# Editing a minibinder against a putative zinc protease

The target was the putative ATP-dependent zinc protease domain-containing protein from Gammaproteobacteria bacterium SG8_31.

Target sequence: MTLLAGSAASAGSDVGNKQIFGWVEATLVSSERIKMKAKLDTGAKTSSLHALNIERFKRDGQRMVRFDIEDPEDGRRVTLERPLVRSVRIKESEENASSRRPVVELWICIGDIGRNLEVNLVDRSRFIYPLLIGRSAMEGLILVDSDETFTQSPTCGVPGAPT

Starting minibinder: GEPIEVEDNNPAVEDLLIAAYAAEAKYREKFGGDEEKTKAGTAKFPVDAIVENNKKKPFSEVQIMDIAKEFGINPKEFLNTVKKELGLPQ

This is the structural model for those sequences.
């Protein structure tokens, strides 16, 4: 039981507009609605997606990325092509940075929240959760319940896929 | 500390990577899917491209090693090869 003395400084605790999700949730990715487990990762600022066969190419003067994503439960695999938003590294120290990863925009549905999110692409076949949703994607919308998982099925009706 | 995302954009590097992926596809077709031969051919192409472009806009050692990592080539061996072709000390 917590009593607050009416401080406006607790605006970060305003839960009226935010939805509560578990720290792992089912999602849909892209207009193909590929099912993926997502870790809602408060330890990361940016989002990351497991992809295979990542390659860079150019189309009509625009830098592009081609990659595969897969539903791990039924093995359904799709090849997607998206504009390159930017290239990034994940830096853990001044001298220890990852190889370069392309960033793309993808439609992602969690609960009833469907949005185009920026994700960096990397081969993470050794990891349990193919999608990591970072803090920037959760700001203003999502609170993470560390005691729960799979609290909601994705219910977005119309995907907002980039073309 | 907390892992952070850092931008690493360089148009010349991005275009070189695009060319290297196109070369890899060509070598894979040429060598019937032989991964060792494909990787050997792909490694030679970026060396030639780096040497040609180094006169105008030199690549850093980190960038050269990054290109090697993209294609599963030993980064230090690749860097030494590029240095040798450029006439630089090991």
């Amino acid at each position: 039981m917590t009593l607050l003395a009416g401080s406006a400084a607790s605006a970060g605790s305003d839960v009226g507009n935010k939805q509560i999700f578990g720290w792992v949730e089912a999602t849909l990715v892209s207009s193909e609605r590929i099912k993926m487990k997502a870790k809602l990762d408060t330890g990361a600022k940016t989002s990351s997606l497991h992809a295979l066969n990542i390659e860079r190419f150019k189309r009509d003067g625009q830098r592009m990325v081609r990659f595969d994503i897969e539903d791990p439960e039924d093995g359904r695999r799709v090849t997607l092509e998206r504009p390159l938003v930017r290239s990034v590294r994940i830096k853990e120290s001044e001298e220890n940075a990852s190889s370069r990863r392309p960033v793309v925009e993808l439609w992602i549905c969690i609960g009833d929240i469907g949005r185009n999110l920026e994700v960096n692409l990397v081969d993470r076949s050794r990891f349990i959760y193919p999608l990591l949703i970072g803090r920037s994607a959760m700001e203003g919308l999502i609170l993470v319940d560390s005691d729960e998982t799979f609290t909601q099925s994705p219910t977005c009706g119309v995907p907002g896929a980039p073309t | 500390g907390e892992p952070i995302e850092v931008e690493d954009n360089n148009p010349a590097v991005e275009d070189l990577l695009i060319a290297a992926y196109a070369a890899e596809a060509k070598y894979r077709e040429k060598f019937g899917g032989d991964e060792e031969k494909t990787k050997a051919g792909t490694a030679k192409f970026p060396v030639d491209a780096i040497v040609e472009n180094n006169k105008k806009k030199p690549f850093s050692e980190v960038q050269i090693m990054d290109i090697a990592k993209e294609f599963g080539i030993n980064p230090k061996e690749f860097l030494n090869t590029v240095k040798k072709e450029l006439g630089l000390p090991q």

Every binding outcome here is a prediction drawn from a modelled structure, and neither was measured.

## Trial 1: I4L/Y21H

I4L/Y21H left predicted affinity about the same, so the starting design remained the current lead. On the binder's strand, L4 kept the backbone hydrogen bond to target K91. On its first helix, H21 lay against target E55 and R56 as tyrosine had, adding a hydrogen bond to the R56 backbone. Both replacements apparently did much the same job as the originals.

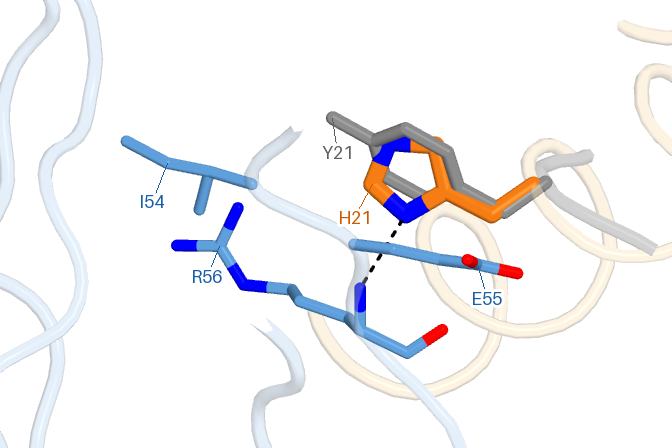
Y21H beside target I54, E55 and R56, with the old side chain gray, the new one orange and target residues blue. Throughout, dashed lines are the polar contacts of just the one model drawn; the text follows the consensus of the predictions, so the two can differ.

## Trial 2: D8N/D66K

D8N/D66K was predicted to destabilize the complex. Binder D8, in the loop after the strand, had formed salt bridges with target R89 and R100, while D66 on the third helix also paired with R89. The variant could not be placed reliably, but removing two negative charges and adding a positive one beside these arginines plausibly traded attraction for repulsion.

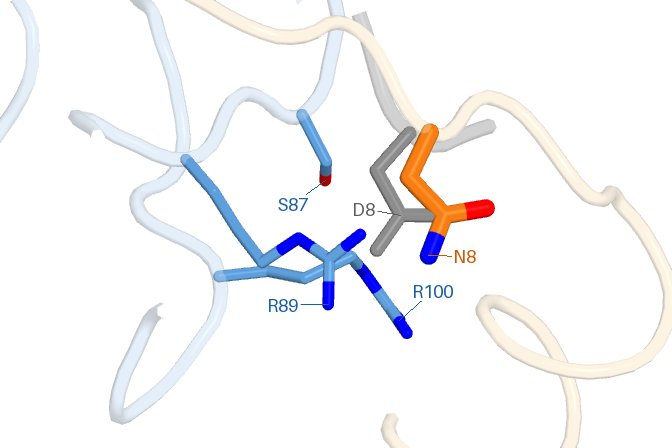
D8N with target S87, R89 and R100.

## Trial 3: I4L/I73L

The calculation disfavored I4L/I73L. Binder L4 kept its backbone bond to target K91 and now packed against it, while binder P3 lost contact with target E92. Position 73, in a binder loop, made no consistent target contact with either side chain. These small shifts do not clearly explain the decline.

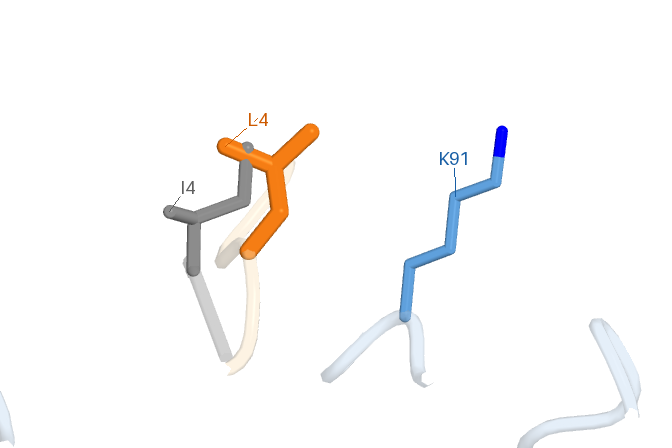
I4L next to target K91.

## Trial 4: D8I/E70D

The predicted effect of D8I/E70D was roughly neutral, and the pair was not kept. Binder I8 gave up the salt bridges to target R89 and R100, but retained its backbone bond to S87 and packed against V88 and both arginines. On the binder's third helix, E70 had only grazed target R56, whereas D70 paired with R89 and R100. One acid may therefore have covered for the loss of another.

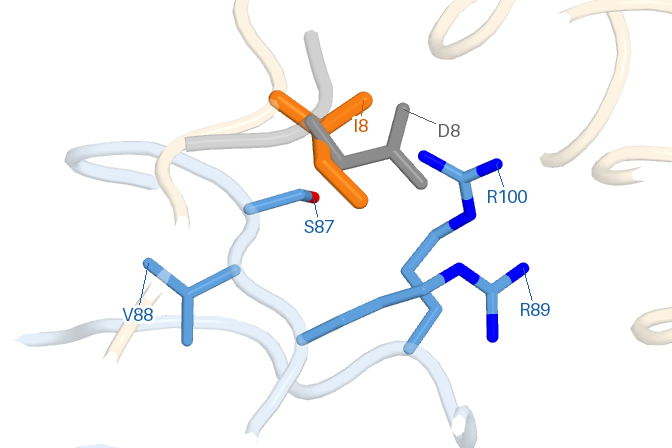
D8I among target S87, V88, R89 and R100.

## Trial 5: E7D/I18L

With E7D/I18L, predicted affinity fell sharply. Binder E7 had rested against target R86, and I18 on the first helix had nestled among target R56, F57, K58 and R63. Both edits look conservative, yet aspartate shortens the reach and leucine moves a branch point. Either could spoil a close fit, and there was no dependable model to tell them apart.

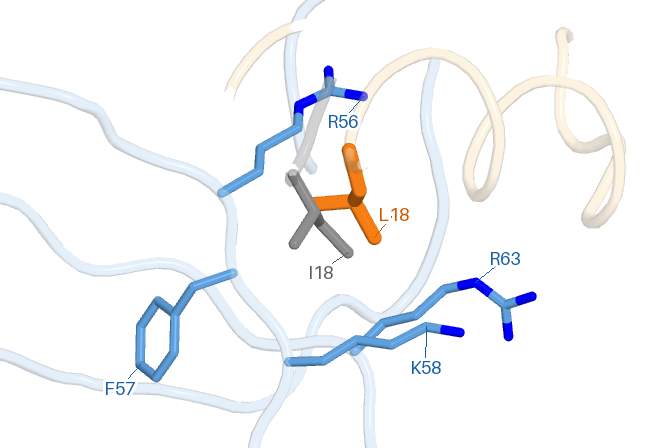
I18L with target R56, F57, K58 and R63.

## Trial 6: D15N/Y21K

D15N/Y21K had a negative predicted effect. Binder D15 had formed salt bridges with target K58 and R63, and binder Y21 had lain against target E55 and R56. The new arrangement was uncertain, but both edits made the first helix more positive, probably a poor match for this largely basic surface.

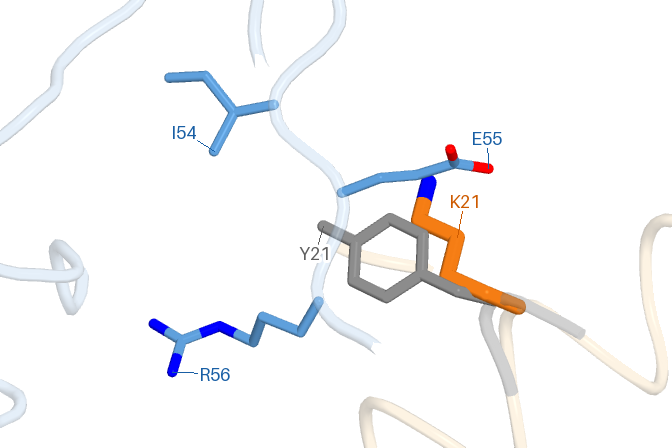
Y21K near target I54, E55 and R56.

## Trial 7: I18Q/Y21F

I18Q/Y21F was strongly disfavored by the calculation, which found no convincing placement for it. Glutamine put a polar amide where binder I18 had packed against target F57 and its long-chained basic neighbors, while F21 kept the ring and lost only a hydroxyl. A second large loss involving I18 suggested that its shape and hydrophobicity mattered, though neither trial changed it alone.

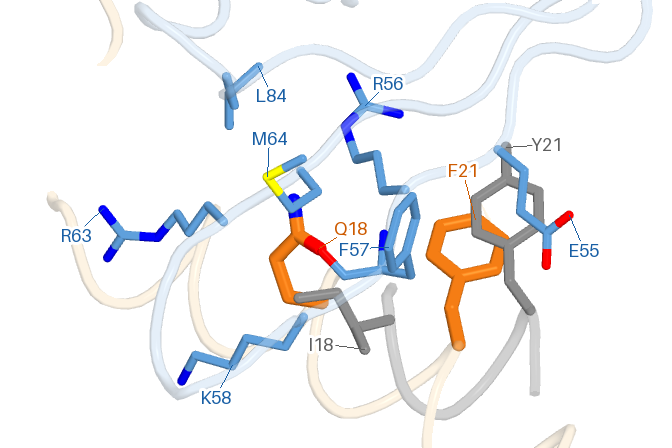
I18Q/Y21F with target E55, R56, F57, K58 and R63.

## Trial 8: P3L/E7D

Predicted affinity fell with P3L/E7D. Binder P3 had touched target E92, and binder E7 had touched target R86, but the new contacts could not be assigned. Replacing proline may have loosened the loop leading into the strand, although the shorter acid could also have contributed.

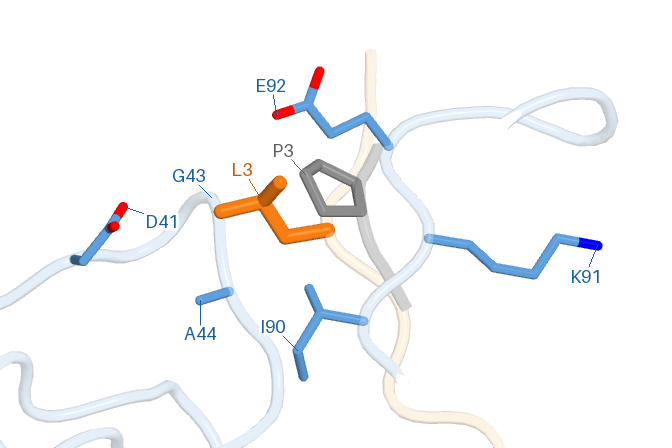
P3L near target G43, I90, K91 and E92.

## Trial 9: V6M/E7D

V6M/E7D was predicted to stabilize the complex and replaced the starting design as the current lead. Binder M6 preserved the backbone bond to target R89, while its side-chain packing moved from target K91 to R89. Binder D7 formed a salt bridge with target R86, where glutamate had simply packed.

Flexible methionine can lie along an arginine's hydrocarbon stem, and the shorter acid may have positioned its charge better. Neither edit can take sole credit, but E7D was evidently tolerable here, which shifted suspicion toward its earlier partners, I18L and P3L.

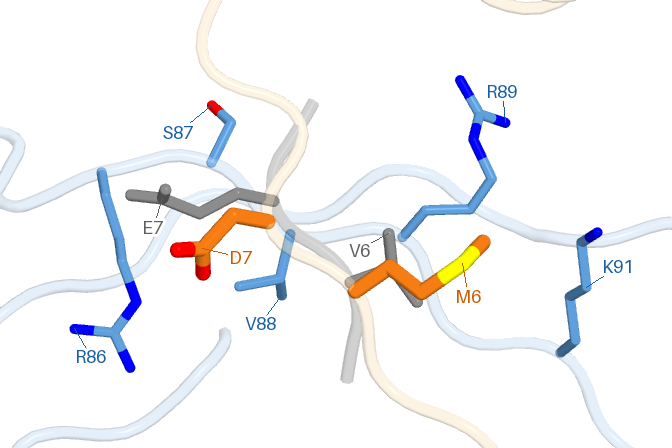
V6M/E7D alongside target R86, S87, V88, R89 and K91.

## Trial 10: E2K/I4L

Added to the current lead, E2K/I4L had a negative predicted effect. E2, in the binder's opening loop, had packed against target G43 and formed a salt bridge with R135, whereas K2 only brushed G43 and K91. Binder L4 again gained packing against target K91, but binder Y21 and E70 lost contacts with target R56. Reversing the charge near R135 was a likely contributor.

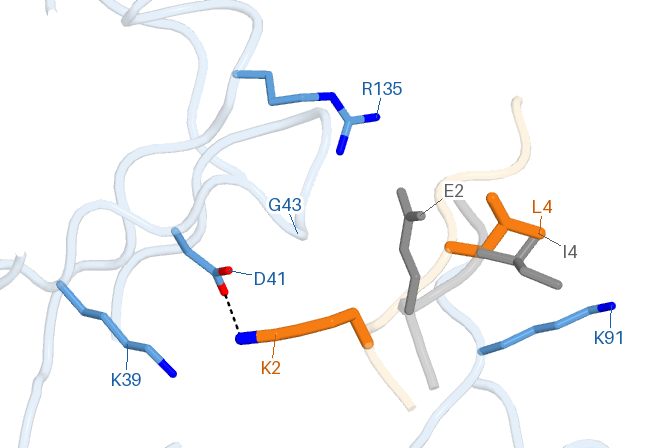
E2K/I4L with target G43, K91 and R135.

## Trial 11: D8E/D15G

D8E/D15G was predicted to destabilize the complex severely, and no trustworthy structure emerged. Glutamate preserved the charge of binder D8 but lengthened a residue fitted against target V88, R89 and R100. Glycine removed the acid that had paired with target K58 and R63, and it also tends to weaken helices. Either change could account for the loss.

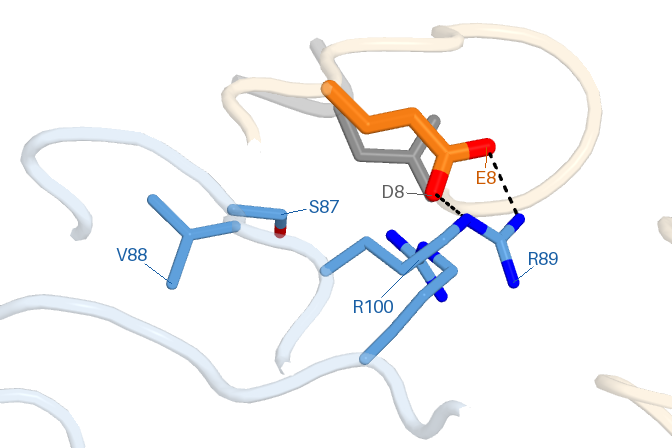
D8E beside target S87, V88, R89 and R100.

## Trial 12: I4R/E14F

I4R/E14F brought a steep fall in predicted affinity. E14, on the binder's first helix, had bridged target R56 and R100, hydrogen-bonded to S87 and packed against R63 and L84. Phenylalanine cannot supply those polar interactions, and binder R4 added positive charge near target K91. With the variant's placement unresolved, both explanations remained inferences.

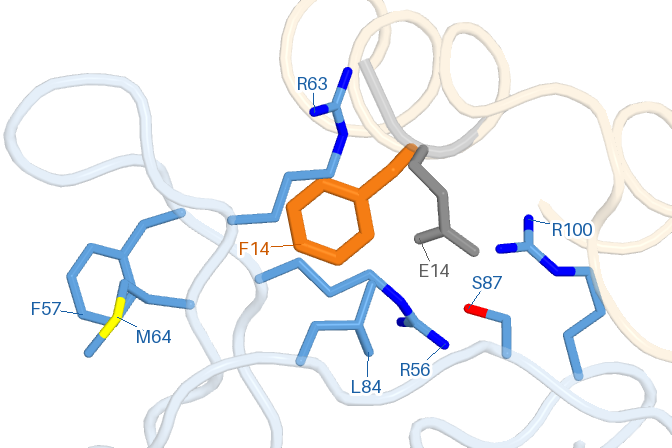
E14F among target R56, R63, L84, S87 and R100.

## Trial 13: I4L/E24R

The calculation favored I4L/E24R, and both edits joined V6M/E7D in the current lead. On the binder's first helix, E24 had made no lasting target contact, but R24 formed a salt bridge with target E55. Binder L4 added packing against target K91, while binder E5 lost its salt bridge to target R86.

I4L had previously appeared only in neutral or unfavorable pairs, so the new charge pair was the likelier source of the gain. Here an added positive charge had an acidic partner within reach.

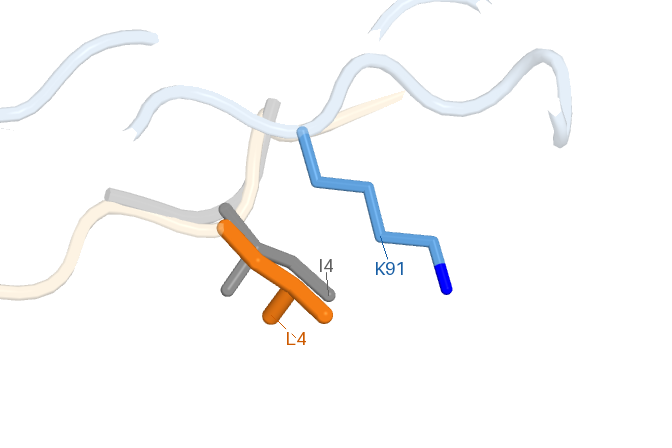
I4L and target K91.

## Trial 14: E14Y/D15Y

The predicted effect of E14Y/D15Y was strongly negative. Between them, these binder acids had paired with target R56, K58, R63 and R100. The variant had no reliable modelled position, but two bulky, neutral rings would forfeit those salt bridges and might crowd the interface.

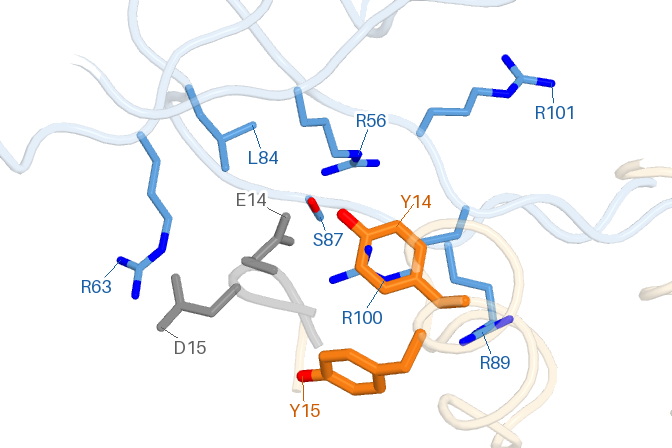
E14Y/D15Y laid onto the earlier design's pose, with target R56, R63, L84, S87 and R100.

## Trial 15: P46M/D66L

Predicted affinity rose sharply with P46M/D66L, and both edits were kept. Binder D66 had formed a salt bridge with target R89 and touched R100, whereas L66 packed against R89, S98 and S99. Nonpolar packing may suit this spot better than a charge pair, which carries a cost for shedding water.

Position 46, on the binder's second helix, had no persistent target contact before or after. Removing its proline could nevertheless have steadied that helix, so the gain cannot be assigned to leucine alone.

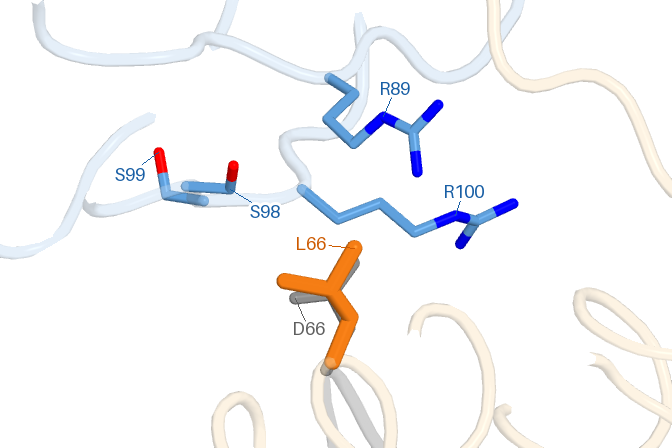
D66L with target R89, S98, S99 and R100.

## The final design: I4L/V6M/E7D/E24R/P46M/D66L

The design from trial 15 was the best overall, with predicted affinity far above that of the start.

Final sequence: GEPLEMDDNNPAVEDLLIAAYAARAKYREKFGGDEEKTKAGTAKFMVDAIVENNKKKPFSEVQIMLIAKEFGINPKEFLNTVKKELGLPQ

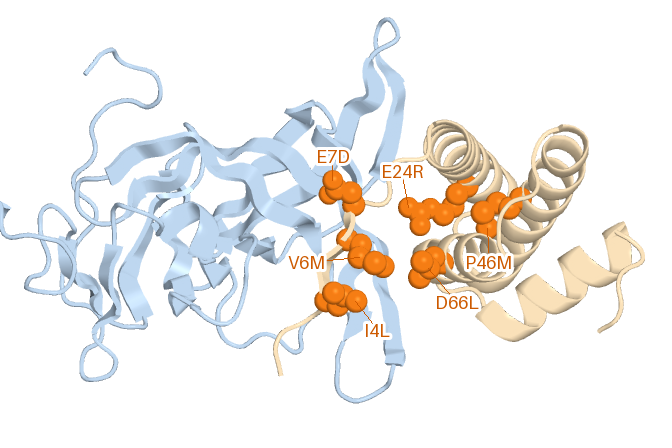
The whole final complex, with the target pale blue, the binder pale orange and side chains that differ from the start as orange spheres.

## What this target wants from a binder

The predictions favored a binder that paired its backbone with the target's strand and met the surrounding basic residues with acids. Binder positions 4, 6 and 8 made backbone bonds to target K91, R89 and S87. Among the binder's acids, E2 paired with target R135, D7 with R86, D8 with R100, E14 with R56 and R100, D15 with K58 and R63, and E70 with R56.

Hydrophobic side chains complemented those charges. The favored design kept binder I18 against target F57 and its neighbors, kept a ring at binder position 21, and set M6 and L66 against target R89. It also offered an arginine at position 24 to target E55 and carried methionine in place of the helical proline at 46.

The calculation disfavored variants with aromatic residues at binder position 14, no acid at 15, replacements for I18, or lysine at 2, 21 or 66. Losing the acid at 8 was tolerated when another acid reached the same arginines. Because every edit came with a partner, these preferences for individual positions remain inferences.